# Minibinder variants against a DUF4031 domain-containing protein

Target, a DUF4031 domain-containing protein: MTVLIDEPMWPAHGTIWGHLVSDDSLEELHRFARAAGLPPRSFDLDHYDVPVDRHDELVAAGAVPVSYRELVVRLRSSGLRVRGRDRDAERAHRGTRSAH

Starting minibinder, 79 residues: SEEEIKGIYERLWSRASPEQRRPLRAIFAKFFPLYLRAAEAGSEEAEEEFDVFDFLEESYMRLLNEGELIYRDYFGESQ

Co-folded model of the target and the binder:
């Protein structure tokens, strides 16, 4: 069970962004993100978007730095990856499961 | 395939504002040669490269379109 972080390489809105994922479960990812104080809005179904300003503290908190390729491969292998065409269905599924 | 990659680029470009288009060219330039090399090889590496491209394209487009609010959540409400 490992929380993974890639190098911030994606410039947007005045900073440079990377990704934070779990290779095990969304529960692990959310627990790590809450402990680090990451805003819930940065979560996008299978990852958190993280600015470069937070990168070193997340590594110090236990996120393992990996290449963006390894991050995606491990996210896919964990079964947590939500592809673009599946996003609407996945949001609907998560929303209804807690109603029962 | 090259046609699928071009289609993805065209969709991103048509949705992009002028501010977003320079980062899109940088993304495409970084990943398009990798997709061509992998497609020519016909390997599991090709499938992995498509997965990588899909993830990065999807996440970056979301950041470009919605990321101002995410930025404000991280850095406060100075805007």
């Amino acid at each position: 069970m490992t929380v993974l972080i890639d190098e911030p390489m994606w410039p947007a809105h005045g900073t440079i962004w990377g990704h934070l994922v779990s290779d095990d479960s969304l529960e692990e990812l959310h627990r790590f993100a809450r402990a680090a104080g990451l805003p819930p809005r940065s979560f996008d179904l299978d990852h958190y978007d993280v600015p470069v300003d937070r990168h070193d503290e997340l590594v110090a908190a236990g996120a393992v730095p990996v290449s963006y390729r390894e991050l995606v491969v491990r996210l896919r292998s964990s079964g947590l990856r939500v592809r673009g065409r599946d996003r609407d269905a996945e949001r609907a599924h998560r929303g209804t499961r807690s109603a029962h | 395939s090259e046609e699928e990659i071009k289609g993805i680029y065209e969709r991103l470009w048509s949705r992009a504002s002028p501010e977003q288009r320079r980062p899109l060219r940088a993304i495409f330039a970084k990943f398009f040669p990798l997709y061509l090399r992998a497609a020519e090889a016909g390997s599991e590496e090709a499938e992995e490269e498509f997965d990588v491209f899909d993830f990065l394209e999807e996440s970056y487009m979301r950041l470009l379109n919605e990321g101002e609010l995410i930025y404000r959540d991280y850095f406060g409400e100075s805007q």

The site on the target combined aromatic and aliphatic surfaces, around Trp10, Trp17, Tyr68 and Val72, with an acidic pair, Asp44 and Asp49, and an arginine-rich stretch from Arg69 to Arg87. The binder met it mainly through helix 3, with some help from helix 2.

All structures and binding effects here were computed from a model's assessment of the interface, and none was measured. Each round was compared with the parent sequence, meaning the best design up to that point.

## The Arg69 edge and Trp17 patch of the target

In round 1, what L34F produced was essentially unaltered predicted binding. Leu34, on binder helix 2, only grazed target Arg69, and the larger phenylalanine did no more. The edit was not carried forward.

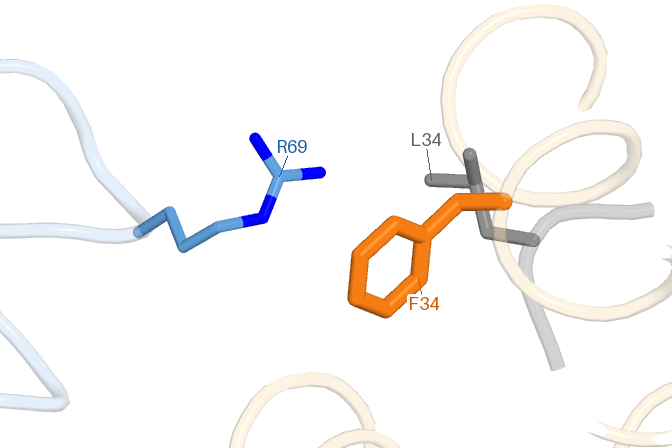
L34F beside target Arg69, with the old side chain in gray, the new one in orange and the target in blue. Here and below, any dashes link polar atoms that lie close in one sampled model; some don't hold up in repeat predictions, and the text doesn't count them.

Per the model, Y71L+Y74S in round 2 probably impaired recognition severely. Near the end of binder helix 3, Tyr71 had rested on target His13, Thr15 and Trp17. Binder Tyr74 had nestled among target Trp17, Leu38, Pro39, Pro51 and Arg54, hydrogen bonding to Ser42 and the Asp49 backbone. The variant could not be placed reliably and was dropped. Smaller side chains presumably left this surface poorly covered, though the two edits were not separated.

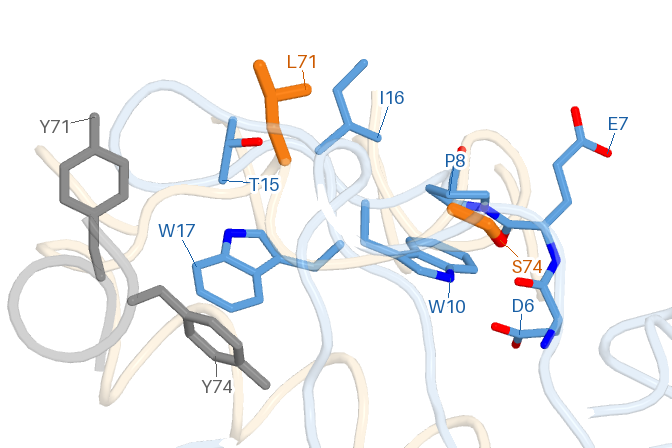
Y71L+Y74S laid onto the earlier design's pose, with target residues including Trp10, Thr15 and Trp17.

In round 3, E49D+L63M left modelled binding about the same and was not kept. On helix 3, binder Asp49 preserved the glutamate's salt bridge to target Arg69. Met63, like the leucine, lay against target Trp17 and Asp49 and hydrogen bonded through its backbone to target His13. Each replacement apparently offered much the same chemistry as before.

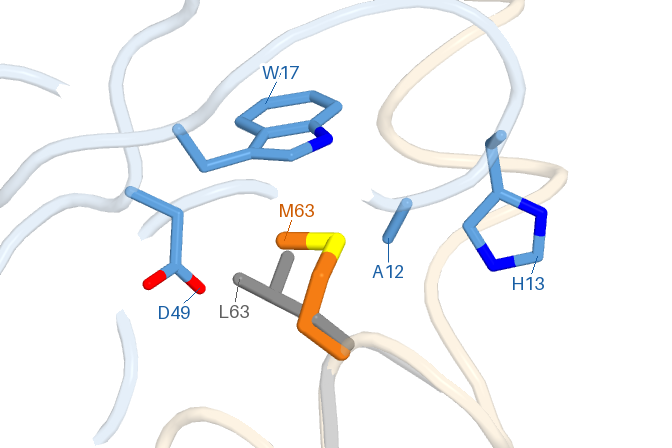
L63M with target Ala12, His13, Trp17 and Asp49.

## The target's acidic pair

Incorporating R62Y in round 4 was predicted to reduce affinity sharply. Arg62, on binder helix 3, had formed salt bridges with target Asp44 and Asp49 and a hydrogen bond to the backbone of target Arg41. With tyrosine, no dependable binding arrangement emerged. A neutral ring probably could not replace a flexible, positively charged side chain beside these carboxylates, and the parent sequence stayed.

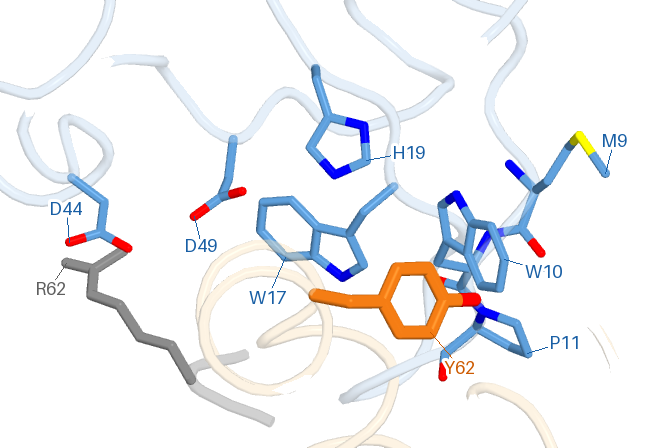
R62Y laid onto the earlier design's pose, with target residues including Trp17, His19, Asp44 and Asp49.

In round 5, F31Y+R62M greatly lowered computed binding and was discarded. Phe31, on binder helix 2, had leaned on target Trp10 and Tyr68, but the variant's placement was too uncertain to show new contacts. Methionine is long and flexible yet uncharged, so the result fitted a need for positive charge at position 62. Any separate effect of F31Y remained unknown.

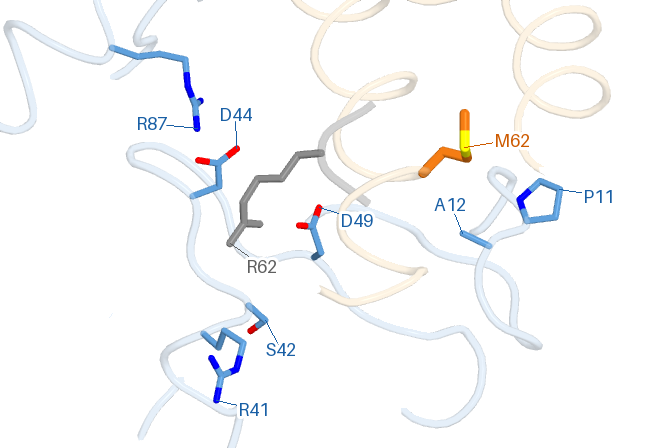
R62M laid onto the earlier design's pose, with target residues including Arg41, Asp44, Asp49 and Arg87.

## The target's aromatic surface

Grafting V52L+Y60A onto the parent sequence in round 6 greatly improved its predicted grip. Both edits lay on helix 3. Leu52 kept the valine's packing against target Tyr68, Arg69 and Val72 and added a hydrogen bond from its own backbone to that tyrosine. Ala60 still touched target Trp10 but gave up the packing and backbone hydrogen bond that Tyr60 had made with target Pro11.

Binder Gln20 took over those contacts and also met target Trp10, while binder Leu56 lost its packing on target Trp10 and Tyr68. Removing the ring may have let helix 2 approach, and leucine may have filled its site better, but neither edit was tested alone. Both entered the parent sequence.

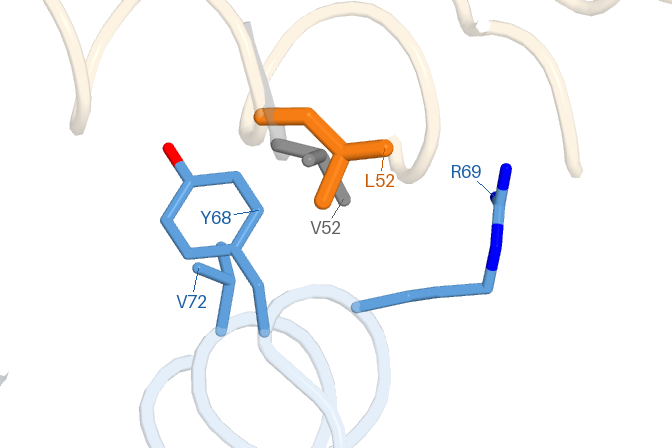
V52L with target Tyr68, Arg69 and Val72.

What L63Y produced in round 7 was weaker predicted binding, so leucine stayed. Binder Tyr63 retained the contacts with target Trp10, His13, Trp17 and Asp49 and even added a hydrogen bond to that aspartate. The contacts did not explain the decline.

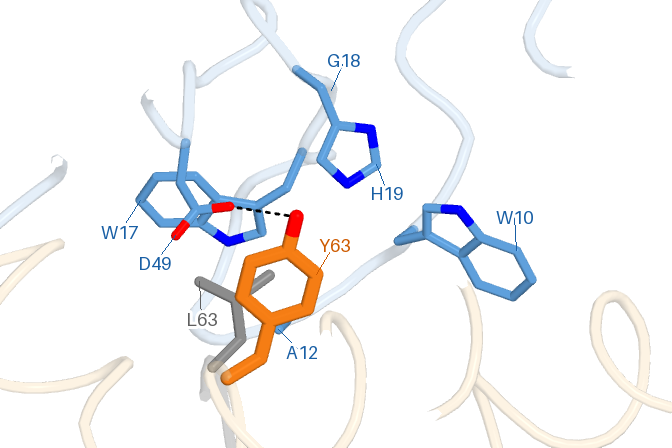
L63Y among target residues including Trp10, Trp17, His19 and Asp49.

## The target's arginine-rich stretch and Pro11 strand

According to the model, E58D in round 8 probably enhanced recognition. Glu58, on binder helix 3, had paired with target Arg81 and Arg87 but also sat near the negative charge of target Asp46. The shorter aspartate kept both salt bridges without that close approach, which likely eased repulsion. Binder Arg62 also regained a salt bridge to target Asp44. The edit was carried forward.

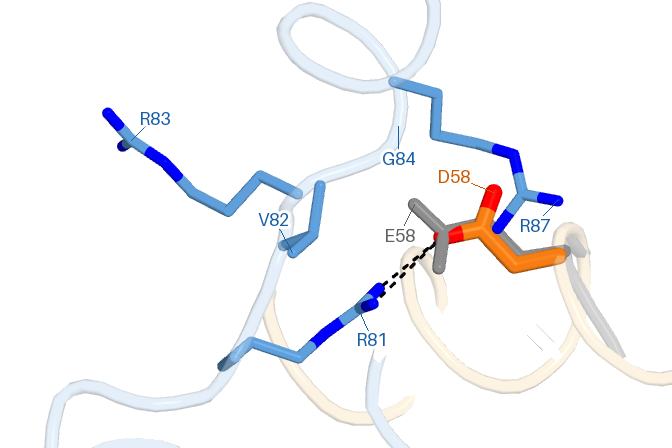
E58D with target Arg81, Val82, Arg83, Gly84 and Arg87.

In round 9, P23V+E49L strengthened modelled binding, and both edits were kept. On helix 2, Pro23 had touched only target Pro11, whereas valine reached Trp10 as well. Leu49 exchanged a salt bridge with target Arg69 for packing against it, and binder Glu45 picked up a bridge to that arginine. The pair plausibly added nonpolar contact while keeping the charge paired, though each edit's share was unresolved.

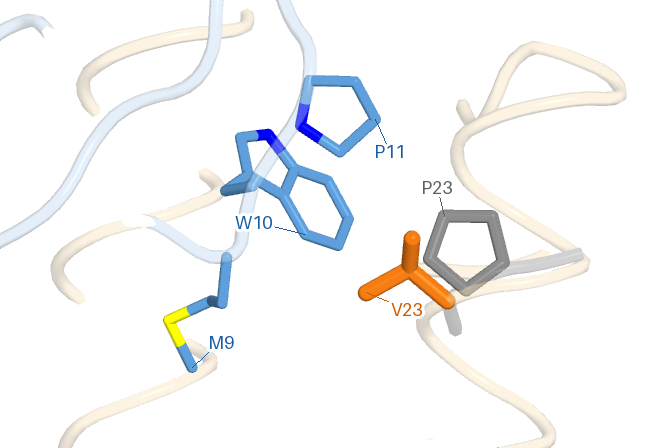
P23V with target Met9, Trp10 and Pro11.

Incorporating Q20W+L52F in round 10 reduced predicted affinity, and neither edit was retained. Trp20, on helix 2, reproduced the glutamine's contacts with target Trp10 and Pro11. Phe52 held on to target Tyr68 and Arg69 but lost the leucine's contact with Val72. A rigid ring may have fitted that spot less well, although the tryptophan could also have contributed.

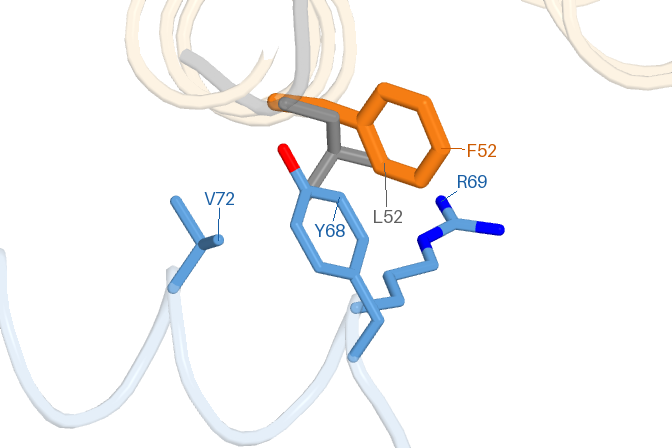
L52F with target Tyr68, Arg69 and Val72.

In round 11, E48W+A60F lowered computed binding and was set aside. Trp48, on helix 3, still lay against target Val73 but could not keep the glutamate's salt bridge to Arg69. Phe60 touched target Met9 in addition to Trp10, while binder Arg62 lost its bridge to target Asp44. Either the missing charge or the return of bulk at position 60 could have been responsible.

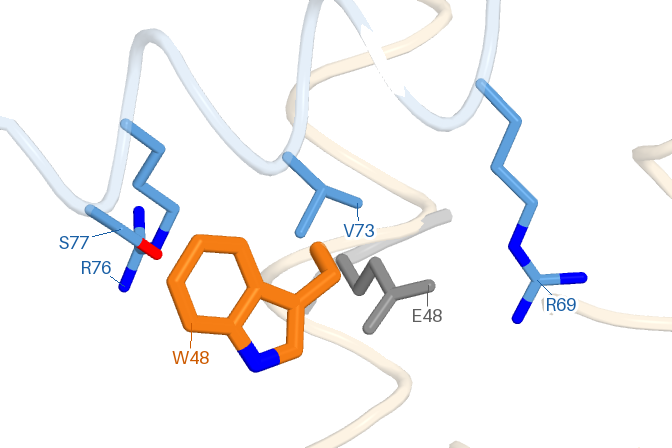
E48W with target Arg69, Val73, Arg76 and Ser77.

## Along binder helix 3

Adding D54W+D73M to the parent sequence in round 12 loosened its modelled grip. Binder Asp54 had formed a salt bridge with target Arg81 and a hydrogen bond to the Gly84 backbone; tryptophan simply rested on target Arg83. Met73 kept the aspartate's contact with target Pro39 but lost its packing and salt bridge with Arg41. Removing acids opposite arginines was the likely cost, despite new bridges elsewhere, and both aspartates stayed.

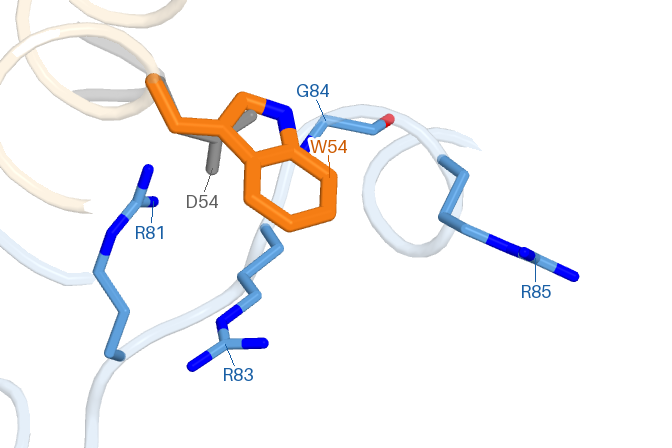
D54W with target Arg81, Arg83, Gly84 and Arg85.

What E48P+F75Y yielded in round 13 was roughly unaltered predicted binding. Pro48 lost the salt bridge to target Arg69 and scarcely reached Val73. Tyr75 kept the phenylalanine's packing on target Pro51 and Asp53 and added a hydrogen bond to the latter. The effects may have been small or may have cancelled, and the parent sequence was unchanged.

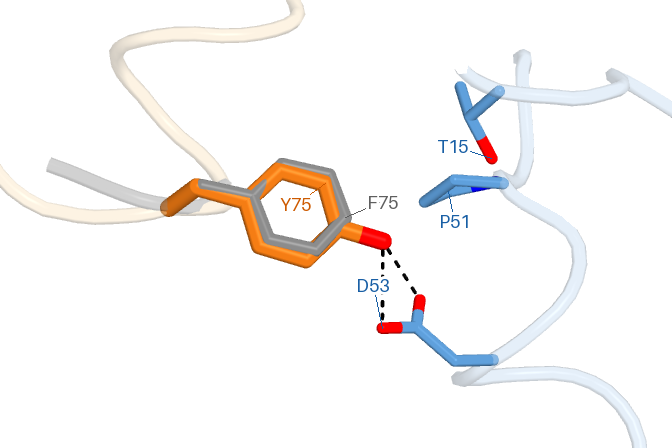
F75Y with target Thr15, Pro51 and Asp53.

Per the model, L56Y+F75Y in round 14 probably impaired recognition, and it was not adopted. Tyr56 kept the leucine's backbone hydrogen bond to target Tyr68 and added packing on that residue and Trp10. Meanwhile, binder Val23 lost touch with target Trp10, and binder Tyr74 stopped packing against target Asp49. Since Tyr75 behaved as in round 13, crowding by Tyr56 was the likelier cause, though unproven.

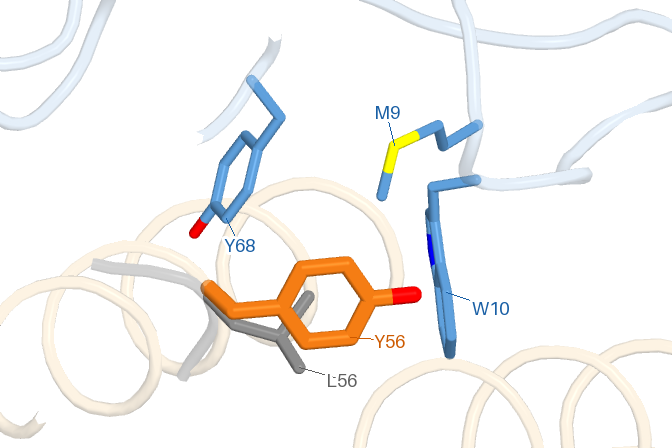
L56Y with target Met9, Trp10 and Tyr68.

In round 15, E4V+E47D left predicted binding much as it was, and neither edit was kept. Position 4, on binder helix 1, made no persistent target contact with either side chain. Shortening the acid at position 47 moved its salt bridge from target Arg83 to Arg76, apparently an even trade.

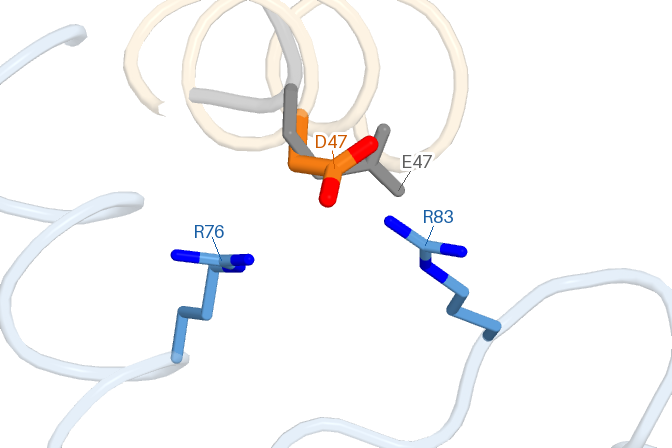
E47D with target Arg76 and Arg83.

Incorporating D51Q in round 16 did not appreciably alter computed affinity. Binder Asp51 had paired with target Arg83, while the neutral glutamine lay against target Arg76. This particular salt bridge therefore seemed replaceable, but the edit was not carried forward.

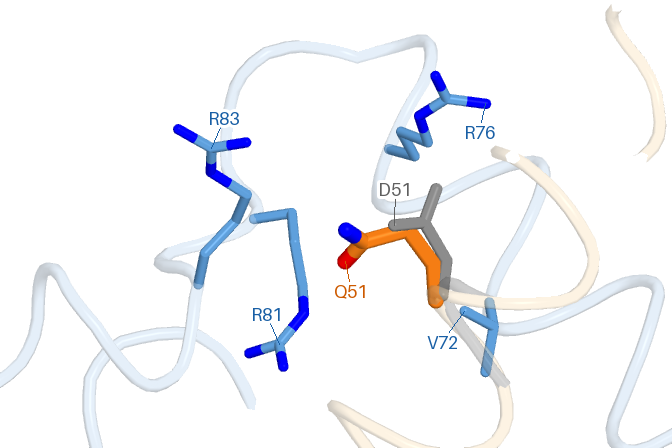
D51Q with target Val72, Arg76, Arg81 and Arg83.

## The target's Trp10 to His13 segment

In round 17, Q20F+G67N lowered predicted binding and was dropped. Phe20 still covered target Trp10 and Pro11 but had no side-chain donor for the hydrogen bond to the Pro11 backbone. Asn67, on helix 3, settled against target His13, which glycine had only brushed. Other binder residues shifted around target Trp10, and binder Arg62 lost its bridge to target Asp44. The lost polar contacts may have mattered, but the edits were not separated.

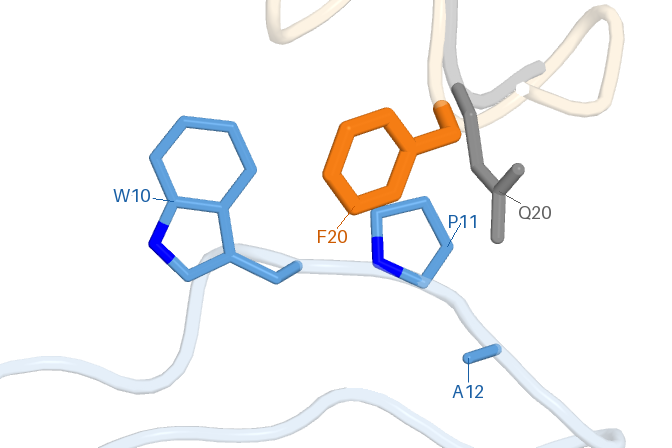
Q20F with target Trp10, Pro11 and Ala12.

## The whole interface

The best design was the parent sequence from round 9, carrying P23V+E49L+V52L+E58D+Y60A. It was predicted to bind far better than the start, with a confidently modelled interface.

Final sequence: SEEEIKGIYERLWSRASPEQRRVLRAIFAKFFPLYLRAAEAGSEEAEELFDLFDFLEDSAMRLLNEGELIYRDYFGESQ

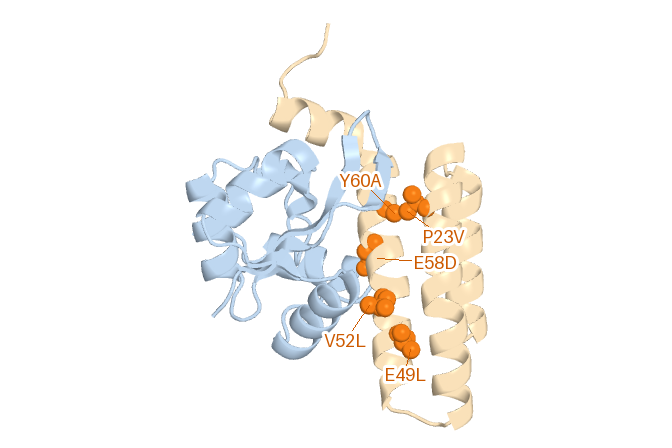
The final complex, with the target in pale blue, the binder in pale orange and side chains that differ from the start as orange spheres.

The predictions favored a binder whose helix 3 supplied aromatic packing: Phe55 against target His19, His47 and the helix around Val72, and Tyr71 and Tyr74 around target Trp17. Phe55 was never varied, and the tyrosines were tested only together. The preferred charges complemented the target, with binder Arg62 near target Asp44, a short acid at binder position 58 facing target Arg81 and Arg87, and binder Asp54 and Asp73 opposite target Arg81 and Arg41.

Around target Trp10 and Tyr68, the predictions favored modest side chains, largely on evidence from paired edits: binder Val23, Leu49, Leu52, Leu56, Ala60 and Leu63, with Gln20 donating a hydrogen bond to the target backbone. They were tolerant of the changes tried at binder positions 4, 34, 47 and 51. They argued against neutralizing position 62, shrinking both tyrosines, or making both 54 and 73 nonpolar. They also disfavored every variant that introduced an aromatic ring at position 20, 52, 56, 60 or 63, even when the ring added contacts.